The target is a pyridoxamine 5'-phosphate oxidase N-terminal domain-containing protein from Actinomycetes.

Target sequence: MADDVEAPAPERPGSVGEHLLQDRYGTRERADRFYREQMLDSLTPRMAAFIAVQTQLVVATADPEGRPDVSVRFGEPGFVQMIDRHTLCWPELRGNGVMTTLGNLTTNPWAHLMFLDGDERIGLHVRGETRIVEAEQMAVEHPAVVAVPMSGRPPDRWVVLRLASSYVHCRKHFPRSDAPVEWGTDDVRAKGGDYFGARDTPSAWAPRPPRSRPAG

Starting minibinder sequence: MSKEEILKAFEKVIKKLRKLAKEKNSPSGEFIAEAAEFTKNKKSYNLRQILVILRSLKNFLEEILKS

In silico complex, binder last:
Amino acid sequence: MADDVEAPAPERPGSVGEHLLQDRYGTRERADRFYREQMLDSLTPRMAAFIAVQTQLVVATADPEGRPDVSVRFGEPGFVQMIDRHTLCWPELRGNGVMTTLGNLTTNPWAHLMFLDGDERIGLHVRGETRIVEAEQMAVEHPAVVAVPMSGRPPDRWVVLRLASSYVHCRKHFPRSDAPVEWGTDDVRAKGGDYFGARDTPSAWAPRPPRSRPAG
Amino acid sequence: MSKEEILKAFEKVIKKLRKLAKEKNSPSGEFIAEAAEFTKNKKSYNLRQILVILRSLKNFLEEILKS
């Protein structure tokens, strides 16, 4: 009943489909390491710092039948704002009136966000459930967000995302066909490895130590 | 305004925010102050990026002071 929902075992992040492929192709241990070390249910301070300076945001949404849409939002640095380590928001501007992204979110609240930094060759995935909040209500709920000045006309509404997962999109997933190595003399560590500090953050998914369960 | 002057203002705001967030038991304020510290120390950020973050920190500080 409801008690089983409180069990701390969303066993593994990821879809059933990706798990099937991990088993088929023998990558389960590598995937589990990534889930454990890099996939969090909150933002690290480094993730927040990264988001705070982005000027674009790729937003993936889907209708109720799962048909996807991908859109890009542009803004001044800081247009995507963190409310806390589990919650971020961005303004929705008028656009052409079609409102594909907002329409999808009205009937399917899940969004996947992607931030990319071409200079650092790194990105950040953020996925979660959203609410569409009209500007008047946003000023009541989060006055500090609305108080940040942005050029142009004020947004009519905001999307507020509650984080389900965040994870790095790092250069290890790209060919090592290299940009010239002079981009940072000795700063290879700062550009690689655990860019967002996810390993230093308690894992959102960690299997409980195995309890040798009796057969039963 | 020079980058050094902005960074000095940034440091002052971060220190005040961190202190106040701790005094008021505000995990959100402490999280934001730590994020700002990483932003301040990142040499590849330009002045405009730093100023945006400083504005956000000042607004967050005002919000904490009201609570």

All structures here are computer models, and every binding outcome is a prediction drawn from them rather than a measurement.

What do Q49L and V52I do to the starting binder? In its third helix, Gln49 rests against the target's Val53 and Pro77, and Val52 also meets Pro77. The pair is predicted to be damaging. No reliable pose emerges, so the contacts cannot say why, and the starting design remains the incumbent, the best so far.

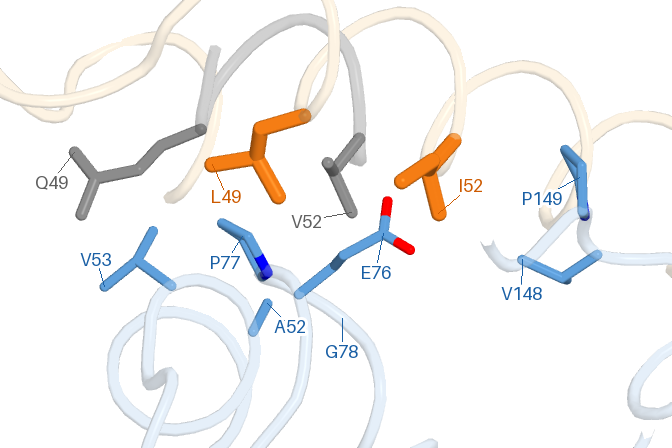
Q49L and V52I near target Val53 and Pro77, with old side chains gray, new ones orange and target residues blue. In every panel, a dashed line is a polar contact in that particular model; only those that persist from model to model count as bonds in the text.

How does a design with I53K and E63L fare? In the same binder helix, Ile53 touches target Val53 and Glu63 touches target Ala144. These mutations are predicted to destabilize the complex and are dropped. The binder's placement becomes uncertain. A charged lysine may suit a nonpolar valine neighbor poorly, but either mutation could be responsible.

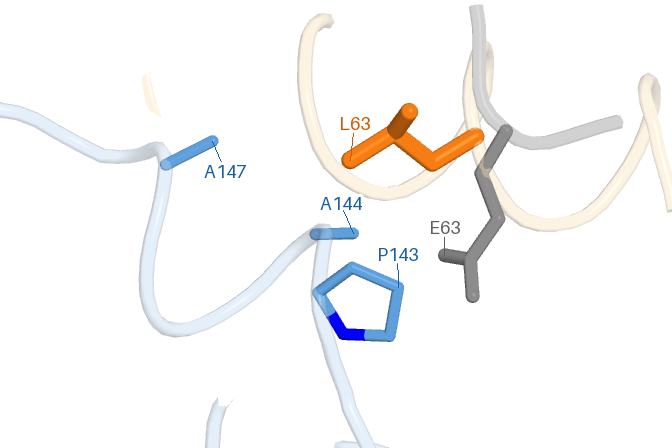
E63L, laid onto the earlier design's pose, near target Pro143, Ala144 and Ala147.

What about E34M with F38Y, in the binder's second helix? Glu34 lies against target Pro45, and Phe38 against target Arg46 and Ala49. The combination is predicted to be severely harmful, so the incumbent stays. Without a dependable pose, the loss cannot be traced to either mutation.

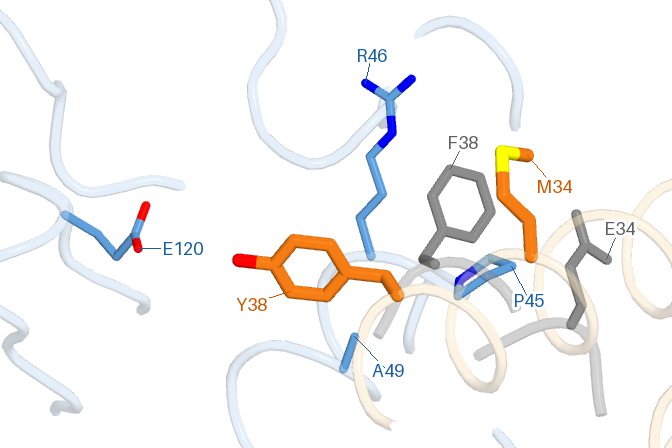
E34M and F38Y near target Pro45, Arg46 and Ala49.

What happens with Q49E and V52R? Both replace binder residues that touch target Pro77, with Gln49 also reaching target Val53. This design is predicted to be damaging and is set aside. The model finds no convincing arrangement, though placing charges against nonpolar side chains is a plausible cost.

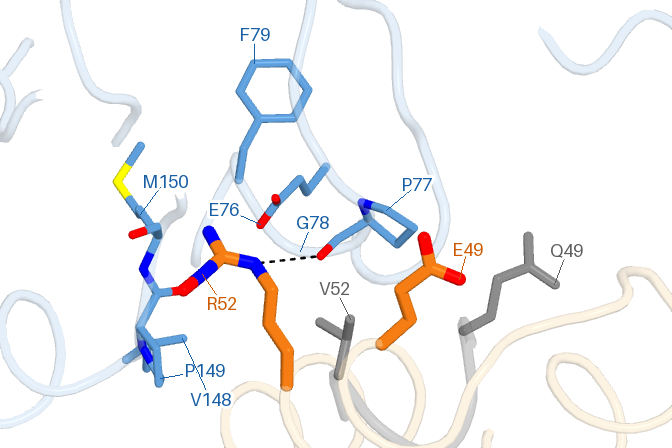
Q49E and V52R near target Glu76, Pro77 and Gly78.

How does F38Y behave alongside I32F? In the binder's second helix, Ile32 only grazes target Met82, while Phe38 contacts target Arg46 and Ala49. The pair is predicted to be advantageous and becomes the incumbent. Phe32 spreads across the target strand at Met82, Ile83 and Asp84, and Tyr38 keeps its predecessor's partners. The larger ring at 32 may fill empty space, although neither mutation is tested alone. Tyrosine can evidently be accommodated at 38, which casts suspicion on E34M in the earlier pairing.

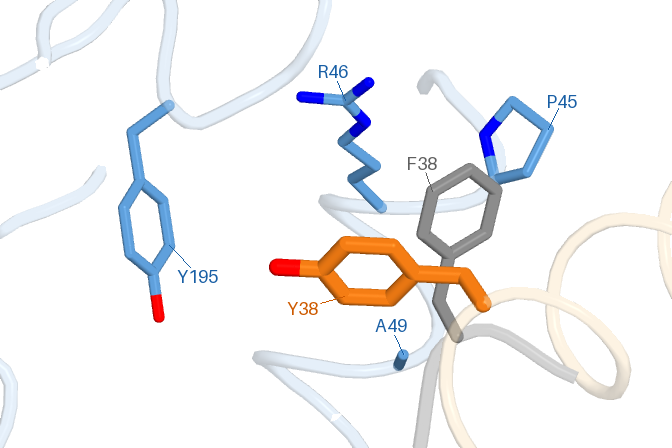
F38Y near target Pro45, Arg46, Ala49 and Tyr195.

Does F60H change anything? Phe60, in the binder's third helix, just brushes target Ile83. The mutation is predicted to be tolerated but brings no gain, so Phe60 stays. Histidine makes only faint contact with target Met82 and Ile83, suggesting that neither ring contributes much in this pose.

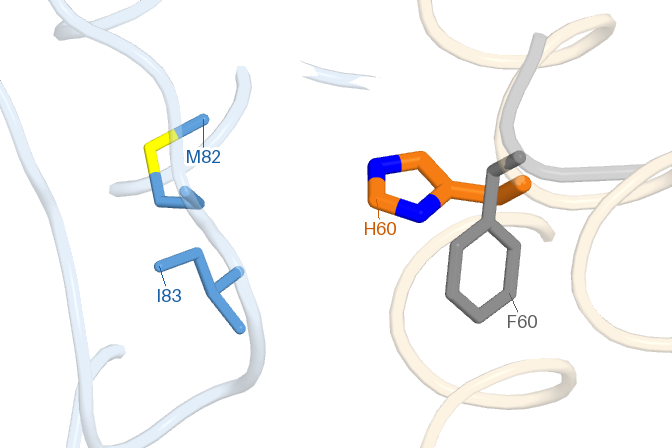
F60H near target Met82 and Ile83.

What follows from Y45H? Tyr45, in the loop between the binder's second and third helices, leans on target Val53. The swap is predicted to be harmful and is not kept. His45 has no lasting target contact, and the hydrogen bond from binder Ser44 to target Glu120 disappears too. A smaller, more polar ring probably covers the valine poorly and lets the loop move.

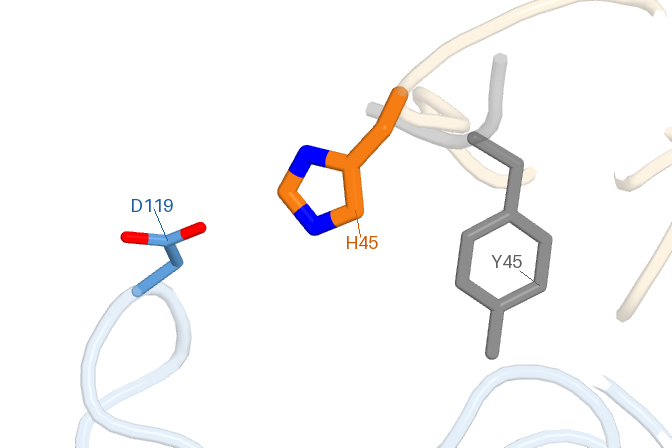
Y45H near target Asp119, with the old binder laid onto the new pose.

What is the effect of K42A in that loop? The binder's Lys42 forms a salt bridge with target Glu120. Alanine is predicted to destabilize the complex, and the lysine is retained. Ala42 makes no consistent contact and the binder shifts, so the charge pair likely helps hold it in position.

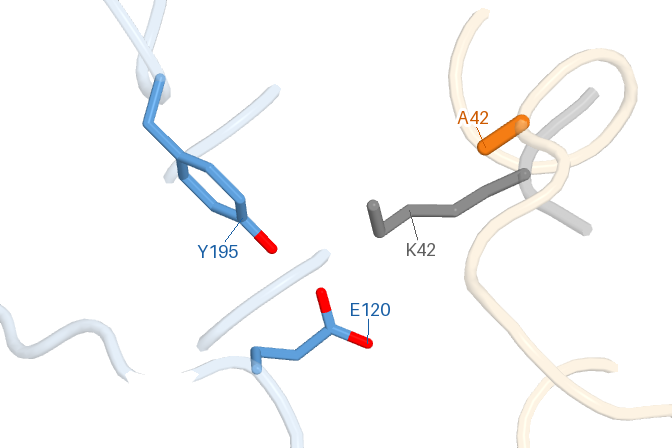
K42A near target Glu120 and Tyr195.

Where does Y38D lead? The incumbent's Tyr38 sits against target Arg46 and Ala49. This mutation is predicted to be very damaging and is rejected. No trustworthy pose remains. Aspartate might seem a natural partner for arginine, but it is short and lacks the broad surface that probably lets a ring cover both the arginine's hydrocarbon stem and the alanine.

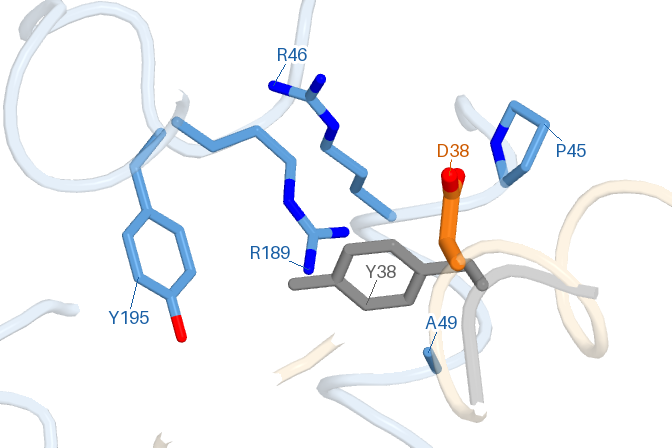
Y38D near target Pro45, Arg46 and Ala49.

And Y38H together with F60Y? Binder Tyr38 contacts target Arg46 and Ala49, while binder Phe60 skims target Ile83. The prediction is that the pair is harmful, leaving the incumbent in place. His38 keeps Arg46 but loses Ala49, and Tyr60 finds no stable partner. Reduced coverage at 38 would fit the aspartate result, but the two mutations cannot be separated here.

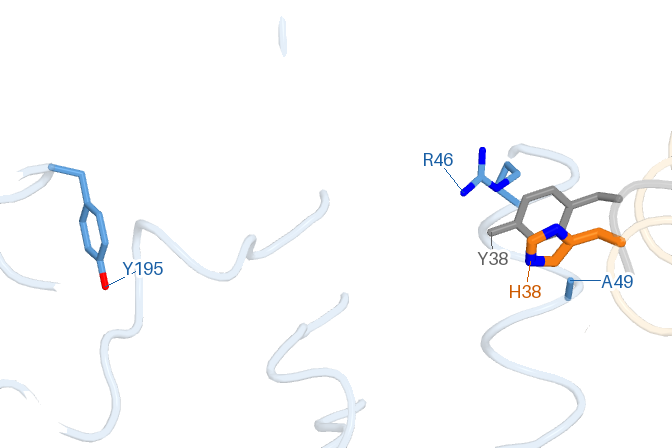
Y38H near target Arg46, Ala49 and Tyr195.

What does A35M do? Ala35, in the binder's second helix, touches only target Pro45. Methionine is predicted to stabilize the complex, and this design becomes the incumbent. Met35 extends along the target helix over Pro45, Ala48 and Ala49, and binder Ile53 gains contact with Ala49 as well. Small alanines on the target likely leave room that a long, flexible, nonpolar side chain can fill.

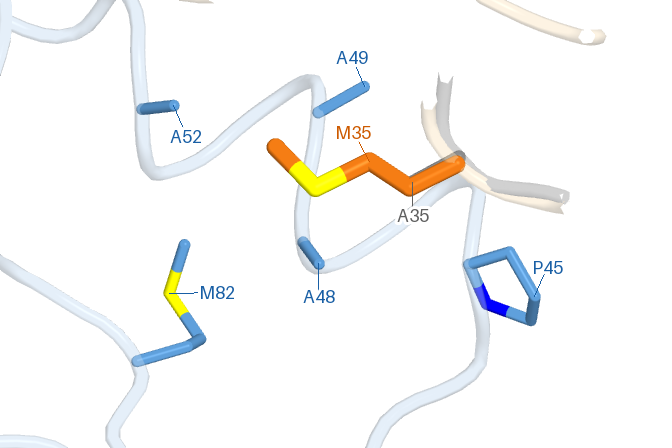
A35M near target Pro45, Ala48 and Ala49.

How does I53V compare? The binder's Ile53 now nestles against target Ala49, Ala52 and Val53. Shortening it is predicted to be harmless, though no better, so isoleucine stays. The valine only lightly touches target Ala52 and Val53. Some contact here appears dispensable, at least while the side chain remains nonpolar.

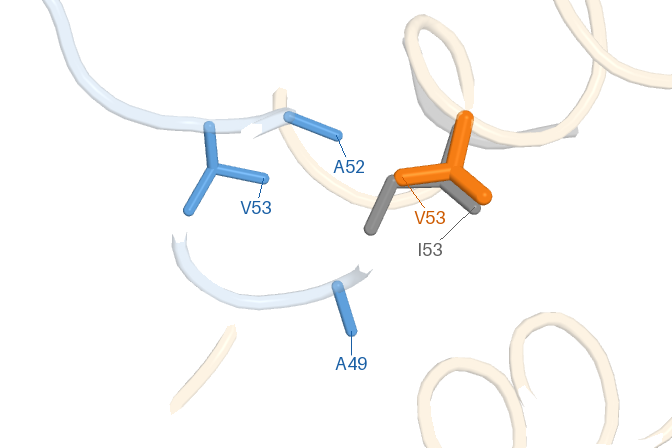
I53V near target Ala49, Ala52 and Val53.

What comes of N59D? Asn59, in the binder's third helix, makes glancing contact with target Ala144, Ala147 and Val148. Aspartate is predicted to be damaging and is discarded. It still grazes Ala144 and Val148, so the contacts explain little. The likely cost is a negative charge beside a nonpolar patch with nothing to balance it.

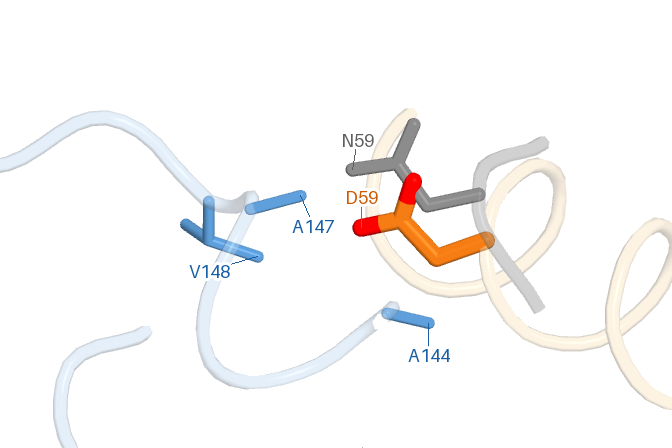
N59D near target Ala144, Ala147 and Val148.

What comes of N59S? It replaces the same binder asparagine, loosely touching target Ala144, Ala147 and Val148. Serine is predicted to be helpful, giving a new incumbent. Ser59 sits against Ala144 and hydrogen-bonds to its backbone, although binder Phe32 loses contact with target Asp84. A small, neutral hydroxyl side chain probably approaches this backbone more easily than asparagine or aspartate can.

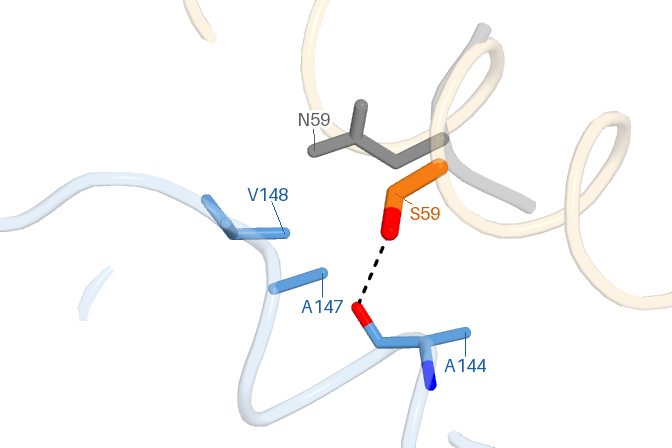
N59S near target Ala144, Ala147 and Val148.

Does L20I matter? Leu20, in the binder's first helix, has no persistent contact with the target. The mutation is predicted to be neutral and is not adopted. Ile20 also stays clear of the target, as might be expected of a conservative swap away from the interface.

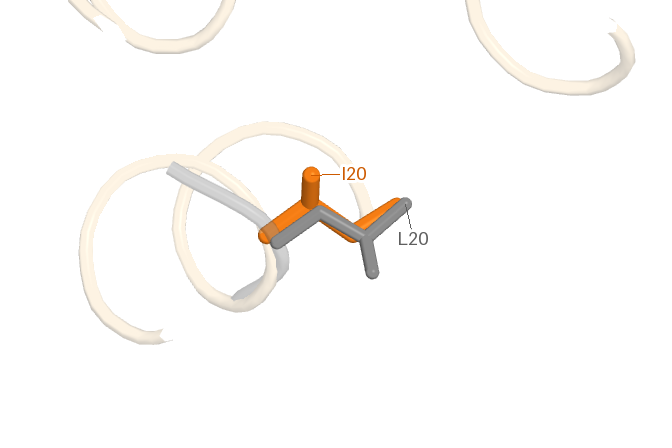
L20I, with no target residue close enough to be drawn.

What happens with F31Y? Phe31, in the binder's second helix, is surrounded by target Leu43, Thr44, Pro45, Ala48 and Arg85. The added hydroxyl is predicted to be harmful, so phenylalanine is kept. Tyr31 retains those neighbors, reaches target Met82 and hydrogen-bonds to the backbone of target Leu43, so the contacts alone do not explain the loss. Perhaps the bond fails to repay the cost of stripping water from the hydroxyl in a snug site.

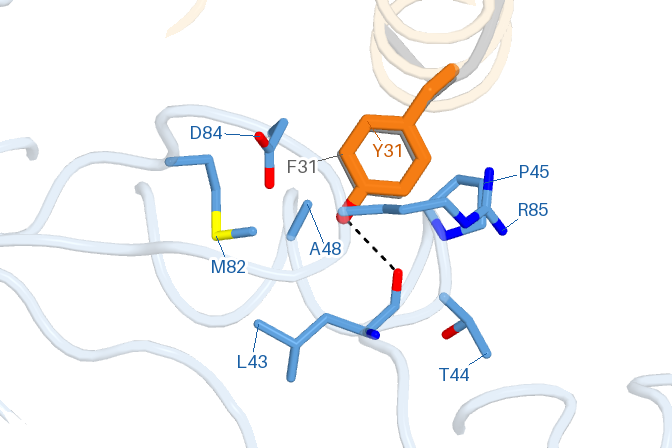
F31Y near target Leu43, Thr44, Pro45, Ala48, Met82 and Arg85.

How does Y45F fare? The binder's loop residue Tyr45 rests on target Val53. Removing its hydroxyl is predicted to be tolerated, without displacing the incumbent. Phe45 keeps Val53 and also meets target Ala49. Taken with the histidine result, this suggests that the six-membered ring matters and the hydroxyl does not.

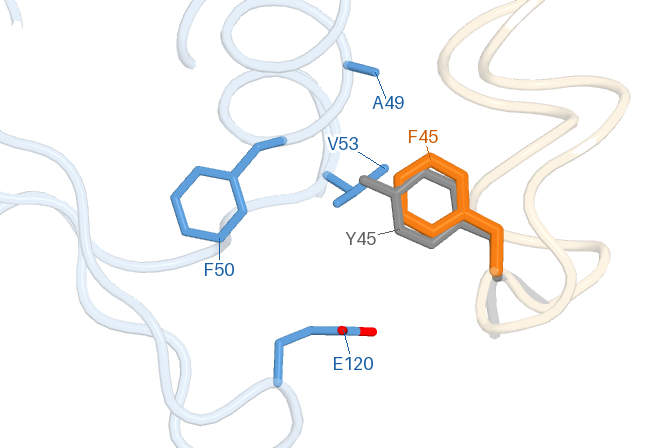
Y45F near target Ala49, Phe50 and Val53.

What does F60H do in the present incumbent, which has since acquired Met35 and Ser59? Binder Phe60 now lightly touches target Ala144. This time histidine is predicted to destabilize the complex, and it is not kept. His60 contacts Ala144 and hydrogen-bonds to the backbone of target Met82, while binder Arg55 gains contact with target Pro149. These additions do not account for the decline, but the contrast with the earlier F60H design suggests that a mutation's effect depends on its surroundings.

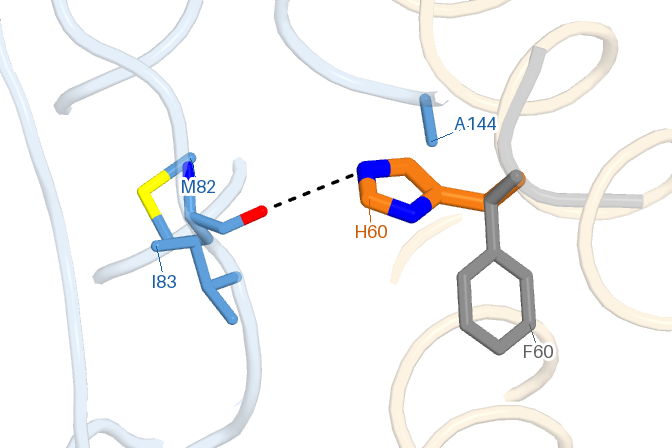
F60H near target Met82, Ile83 and Ala144.

The best design overall carries I32F, A35M, F38Y and N59S. Its interface is modeled with confidence, and it is predicted to bind far better than the starting design.

Final sequence: MSKEEILKAFEKVIKKLRKLAKEKNSPSGEFFAEMAEYTKNKKSYNLRQILVILRSLKSFLEEILKS

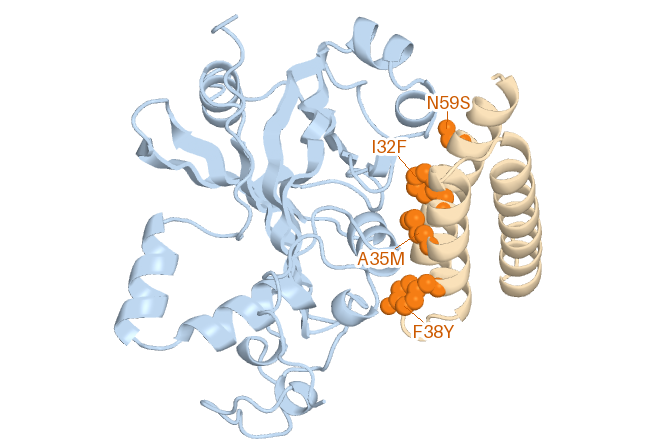
The whole final complex, with the target pale blue, the binder pale orange and side chains that differ from the start as orange spheres.

The predictions favor a binder that covers the target's surface from Pro45 to Val53 with sizable, mostly nonpolar side chains. On the binder, that means phenylalanine at 31, methionine at 35, tyrosine or phenylalanine at 38 and 45, and isoleucine or valine at 53. Phe32 adds contact with target Met82, though its benefit is seen only together with Tyr38. The favored polar anchors are binder Lys42 and Ser44 facing target Glu120, and a small, neutral Ser59 at the backbone of target Ala144. Binder Glu34, Gln49, Val52 and Glu63 complete the interface and are safest left alone, although they are changed only in paired mutations.

The predictions disfavor aspartate at binder positions 38 and 59, histidine at 45, and loss of the lysine at 42. They also caution against trusting a new hydrogen bond by itself: Tyr31 and, in the final background, His60 each gain one, yet both are predicted to weaken binding.